# Shaping a nanobody against a PRC-barrel protein

The target is a PRC-barrel domain containing protein from Actinomycetes. The site spans its N-terminal helix, a neighbouring loop and strand, and a later helix.

Target sequence: MGYRERRVEMIARAAAPYLEPGEQIRTGFMTVTGSGIITVPAETIVVTDRAVLVVGRDGAQRLPRDVRFGKPSGIYHKFELDRTYKVHRQWFKEVVAADEALGASSTDDGPAAGPAAGEH

Starting nanobody: QVQLQESGGGLVQPGGSLRLSCAASGSSISTYIMGWYRQDPGKGRELVALILASGSTLYAGSVKGRFTISRDNAKNTVYLEMSSLKPEDTAVYYCNAIRLDDYDLFRMFWGQGTQVTVSS

Co-folded model of the target and the binder:
Amino acid sequence: MGYRERRVEMIARAAAPYLEPGEQIRTGFMTVTGSGIITVPAETIVVTDRAVLVVGRDGAQRLPRDVRFGKPSGIYHKFELDRTYKVHRQWFKEVVAADEALGASSTDDGPAAGPAAGEH
Amino acid sequence: QVQLQESGGGLVQPGGSLRLSCAASGSSISTYIMGWYRQDPGKGRELVALILASGSTLYAGSVKGRFTISRDNAKNTVYLEMSSLKPEDTAVYYCNAIRLDDYDLFRMFWGQGTQVTVSS
């Protein structure tokens, strides 16, 4: 099983308990927490046609599907949902895909994911 | 694209058993993540069971030990074997399939559902 298949299984496994029937996963990516040299995996962000799911070890939050994550650059990209999240550049393709899917599925202008200071 | 058709639902007494089938056509399911969800009218949705392409499974706590998901790639079919059925299991059951497309976007496919009714 290759790298792409492992990513798809990770995202699908994280999302599956929280999807409604008919809900469409568009993409997903994993956030990290920590600073400097040491970062560790934190939440799995799953972007659907209806919601942004923030999946952690204690369950998931369902947030509105109305924000953009912003064009990523550098090694880490920060964005704002209910709080500040950080994503490593290995997931930037999926972050871009999420914003592209928002334009394709709803055509609504949502608030952009903004920079924020904070932990996690 | 894959098309999914559920069958095997019906009326059963508490403590009874049913086997649901999800026949796939249009594409092989061997690399798909397959799942069963259920929804009661006027109530929330719930994951029932998930089977990864790797063969790993995940079950909702409410069905663990009573339900078994399996796949037969040669028959292009996924099954849900349900035993010790309870009135709380009454719902429409939906089959689900997940893969990445050629553009690394998730593609999800849903069946139309099959009704399971557990009552005395």

Every structure and outcome here comes from computational prediction, not measurement. Numbering is sequential along each chain and follows no antibody scheme. Each variant changes the working design, the best-ranked binder so far.

## 1. D104N + F106Q

What does D104N + F106Q in CDR3 do?

The variant ranks far worse and is dropped. Binder D104 forms salt bridges with target R4 and K93, while binder F106 rests against target V8, I11 and I25–T27. Losing that hydrophobic ring plausibly hurts, but the changes come together and the new complex cannot be modelled reliably.

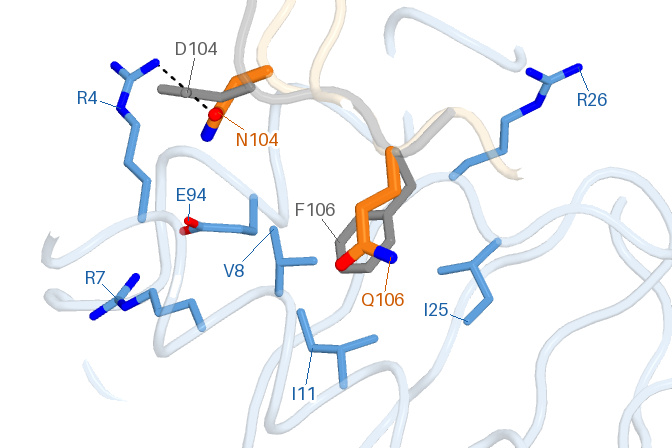
D104N + F106Q near target R4, V8, I11 and I25, with old side chains gray, new ones orange and target residues blue. Here and below, any dashes link polar atoms that lie close in one sampled model; the description keeps to bonds found in a majority of the models.

## 2. M108Y

How does M108Y in CDR3 fare?

Predicted binding is greatly improved, and this becomes the working design. Methionine touches target L19, Q24 and I25. Tyrosine stays against Q24, hydrogen-bonds to the I25 backbone and makes a main-chain bond with target D109. The binder shifts, pairing its framework R45 backbone with target G22. These new bonds may explain the gain.

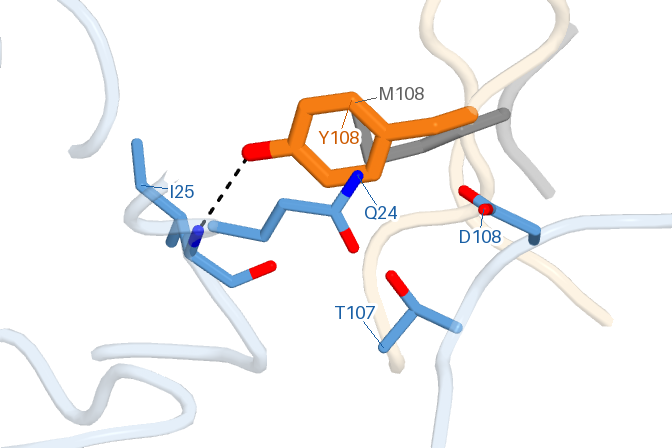
M108Y beside target Q24 and I25, with the old binder laid onto the new pose.

## 3. L100H + Y108Q

What follows from L100H + Y108Q in CDR3?

The variant is expected to be a much weaker binder and is discarded. Histidine keeps leucine's contacts with target R4 and V8. Glutamine bonds to the backbone of target E23 instead of I25, and the shifted binder loses its pairing with target G22. Either change could be responsible.

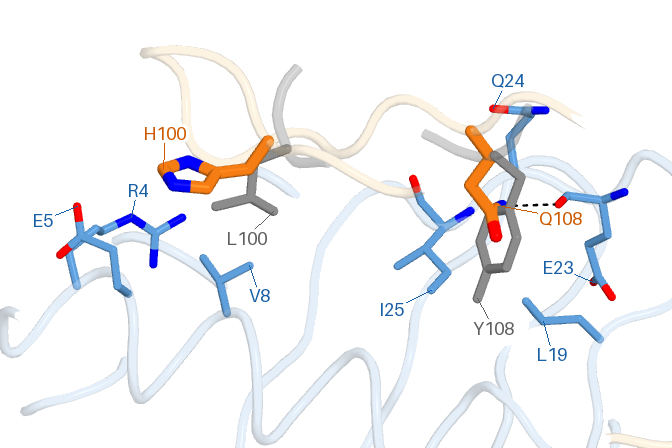
L100H + Y108Q near target R4, V8 and E23–I25, with the old binder overlaid on the new pose.

## 4. L100D

Where does L100D in CDR3 rank?

It ranks far lower, so leucine stays. Leucine lies against target R4 and V8, whereas aspartate yields no dependable model of the complex. Although an acid might pair with arginine, this spot appears to need nonpolar surface.

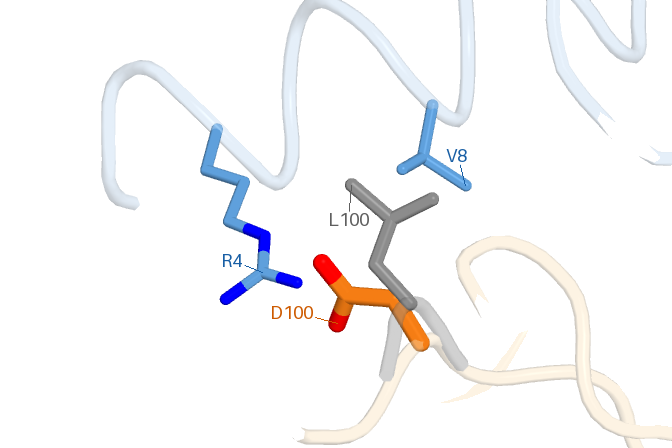
L100D beside target R4 and V8.

## 5. F109H

What is the effect of F109H in CDR3?

Predicted binding is essentially unchanged, and the change is not kept. Phenylalanine touches target D109, while histidine finds no consistent partner, suggesting that this contact contributes little.

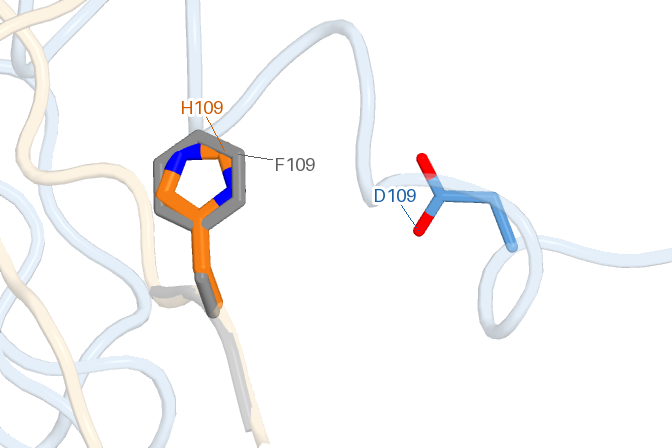
F109H near target D109.

## 6. L50S + Y103F

How does L50S + Y103F, in CDR2 and CDR3, compare?

It ranks worse and is set aside. Binder L50 only grazes target A16, and serine instead hydrogen-bonds to target E9. Either ring at binder position 103 just brushes target A97. The binder shifts and its L52 and A53 lose contact with E9, which may outweigh the new bond.

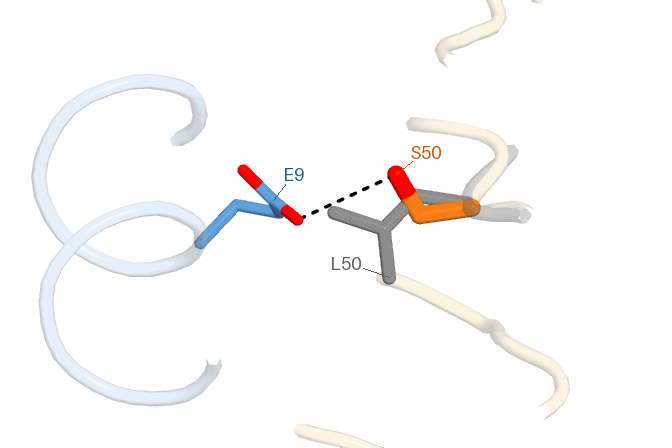
L50S near target E9, with the old binder superimposed on the new pose.

## 7. L50D + L105E

What happens with L50D + L105E, in CDR2 and CDR3?

The pair is predicted to impair binding severely, so both leucines remain. Aspartate brings a negative charge close to target E9. Binder L105 lies against target R26, T27, A97 and A101, but glutamate keeps only a faint contact with R26. Repulsion and lost packing may both contribute.

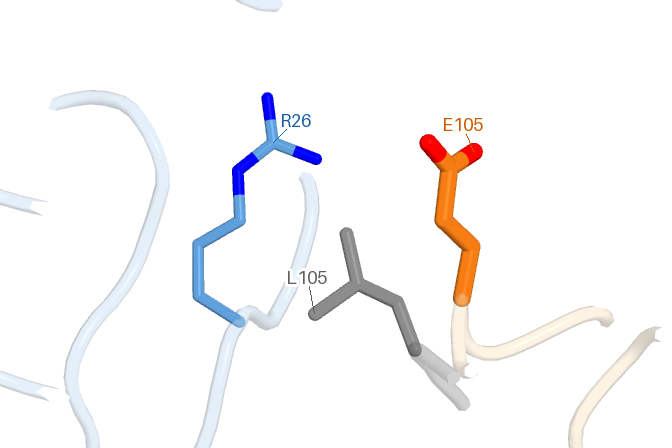
L105E near target R26, with the old binder laid onto the new pose.

## 8. D101T

How does D101T in CDR3 affect the design?

Predicted binding is reduced, and aspartate stays. Both residues hydrogen-bond to target R4 through their backbone, so the contacts do not explain the decline.

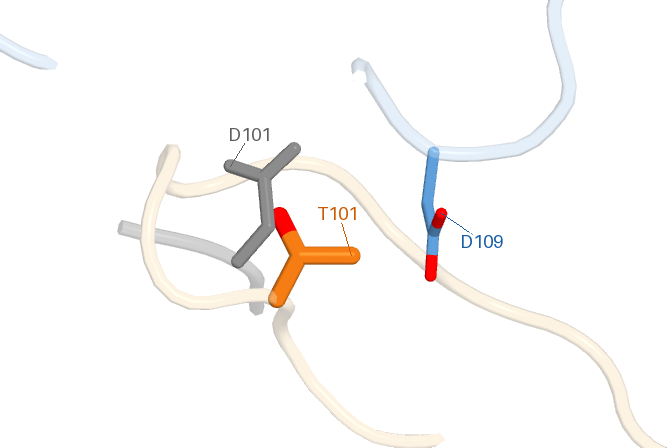
D101T shown with target D109.

## 9. L52F + F109Y

Where does L52F + F109Y, in CDR2 and CDR3, rank?

It ranks higher, and both changes carry forward. Binder L52 touches only target E9, whereas phenylalanine also covers A12 and R13. Binder S56 gains hydrogen bonds to E9 and R13 as binder A53 and S54 lose their backbone bonds to E9. The new tyrosine has no lasting target contact, so broader coverage of the helix is a plausible cause, though not an isolated one.

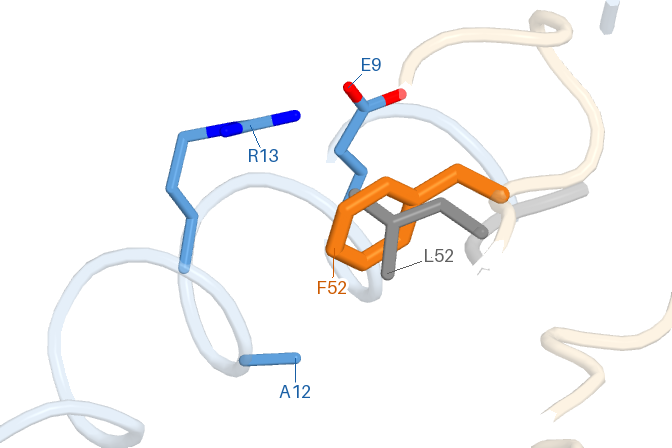
L52F beside target E9, A12 and R13.

## 10. T57L

What does T57L in CDR2 do?

The variant ranks about the same and is not adopted. The pose shifts, but either residue bonds to target R13 through its backbone, which may be why the side chain matters little.

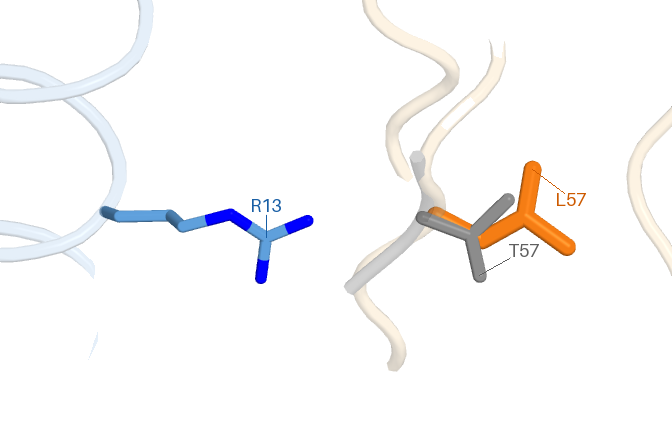
T57L beside target R13.

## 11. I33A + D104G

How does I33A + D104G, in CDR1 and CDR3, fare?

It is expected to be a stronger binder and becomes the working design. Alanine retains little of isoleucine's contact with target V8. Glycine gives up the salt bridge to target R4, and its backbone bonds to target T27. In the shifted pose, binder D102 takes over the R4 bridge and bonds to target K93. Smaller residues may let the loops settle differently, but neither change can be credited alone.

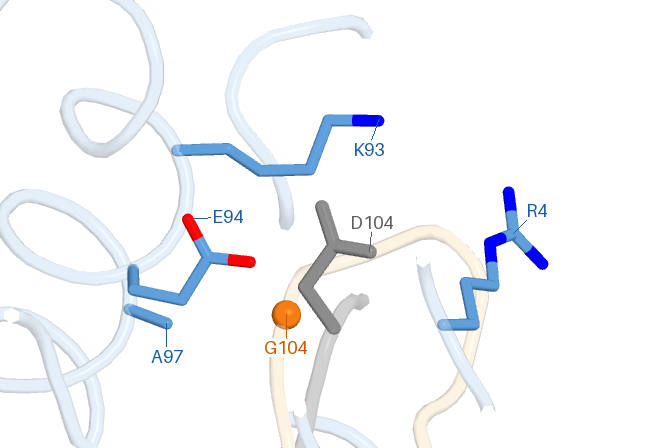
D104G near target R4, K93, E94 and A97.

## 12. A33E + G104A

What follows from A33E + G104A at those same positions?

Predicted binding is about unchanged, so the working design stands. Glutamate makes fuller contact with target V8, and the new alanine keeps the backbone bond to target T27 while touching K93 and E94. Extra contact brings no evident benefit here.

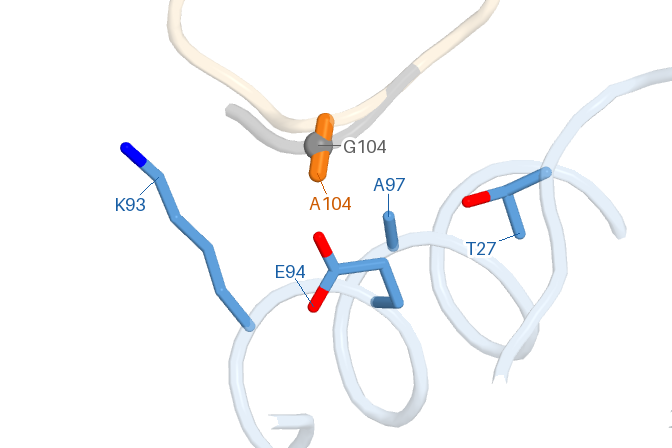
G104A near target T27, K93, E94 and A97.

## 13. F52D

What is the effect of F52D in CDR2?

Predicted binding is sharply reduced, and phenylalanine stays. The ring covers target E9, A12 and R13. Aspartate gains a salt bridge with R13 but loses A12 and sits near the like-charged E9, while binder S54 loses its bond to E9. Repulsion and lost coverage probably outweigh the bridge.

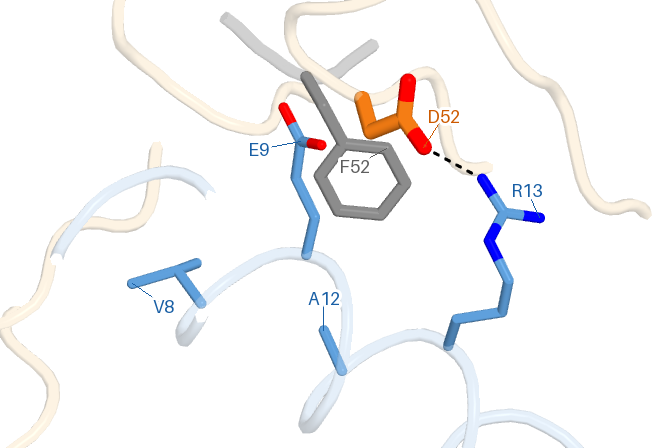
F52D near target V8, E9, A12 and R13.

## 14. S56H + L105Y

How does S56H + L105Y, in CDR2 and CDR3, compare?

It ranks roughly level and is not kept. Histidine retains serine's hydrogen bond to target E9 but not the one to R13. Tyrosine preserves leucine's contact with target A97 and adds a bond to target E100. The effects may cancel, or both may be small.

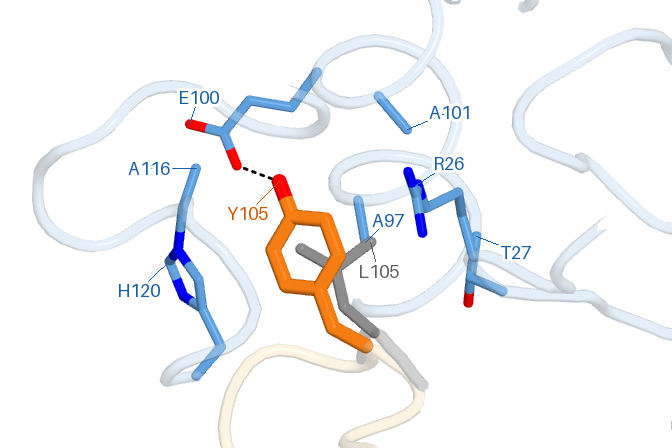
L105Y near target R26, T27, A97, E100 and A101.

## 15. L58F + Y108R

What happens with L58F + Y108R, in CDR2 and CDR3?

The variant is expected to bind about as well, leaving the working design in place. Binder position 58 moves from target R13 and A16 to A16 and P17. Arginine, like tyrosine, touches target Q24 and bonds to the I25 backbone, suggesting that a long hydrogen-bond donor serves here even without a ring.

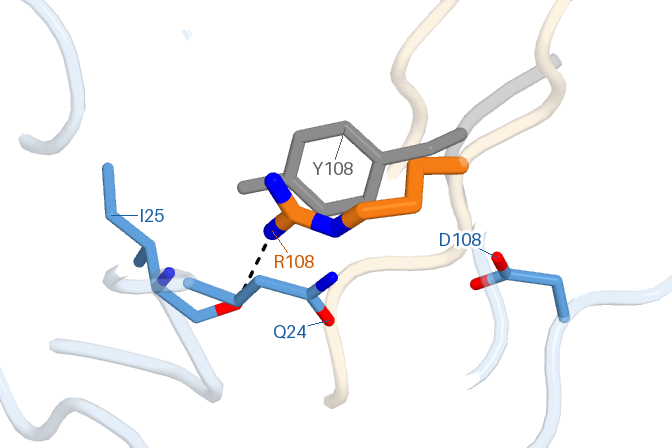
Y108R beside target Q24, I25 and D108.

## 16. A53S + Y109F

Where does A53S + Y109F, in CDR2 and CDR3, rank?

It ranks about the same, and neither change is retained. Serine touches target E5 as alanine does, and neither ring at binder position 109 engages the target consistently.

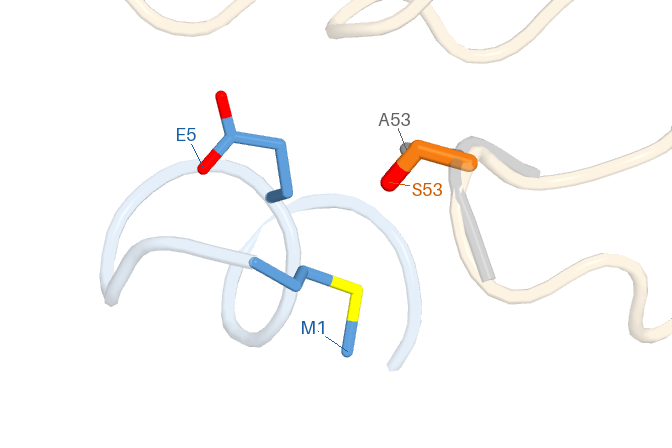
A53S near target M1 and E5.

## The resulting design

The best design overall is variant 11, which carries I33A + L52F + D104G + M108Y + F109Y. It ranks far better than the start, and its interface is predicted with confidence.

Final sequence: QVQLQESGGGLVQPGGSLRLSCAASGSSISTYAMGWYRQDPGKGRELVALIFASGSTLYAGSVKGRFTISRDNAKNTVYLEMSSLKPEDTAVYYCNAIRLDDYGLFRYYWGQGTQVTVSS

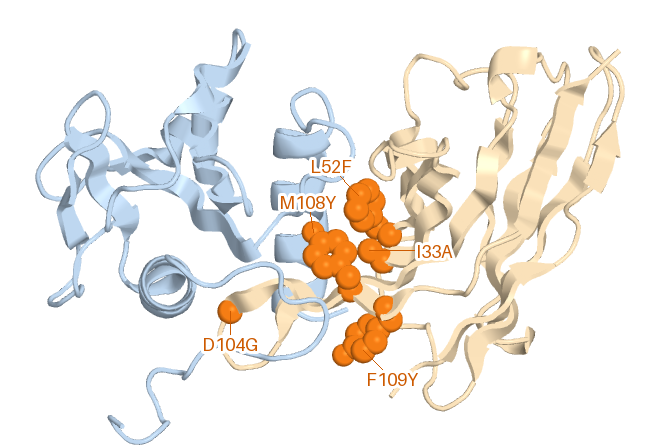
The final complex, with the target pale blue, the binder pale orange and side chains that differ from the start as orange spheres.

## What this target wants

Along the target's first helix, the predictions favor a broad hydrophobic side chain at binder position 52, covering target E9, A12 and R13, with hydrogen-bonding neighbours at binder positions 54 and 56. They also favor nonpolar leucine at binder position 100, beside target R4.

At the target's loop and strand, they favor a long donor at binder position 108, tyrosine or arginine, that reaches the target I25 backbone. Paired changes suggest keeping aromatic F106, leucine or tyrosine at 105, and a small residue at 104. Binder D102 supplies the salt bridge to target R4, and binder D101 is preferred over threonine. Binder positions 57 and 109 tolerate the substitutions tried.

The predictions disfavor aspartate at binder positions 52 and 100, even with a target arginine nearby. Less certainly, because they appear only in paired changes, they also disfavor serine or aspartate at 50, glutamate at 105, and glutamine at 106 or 108.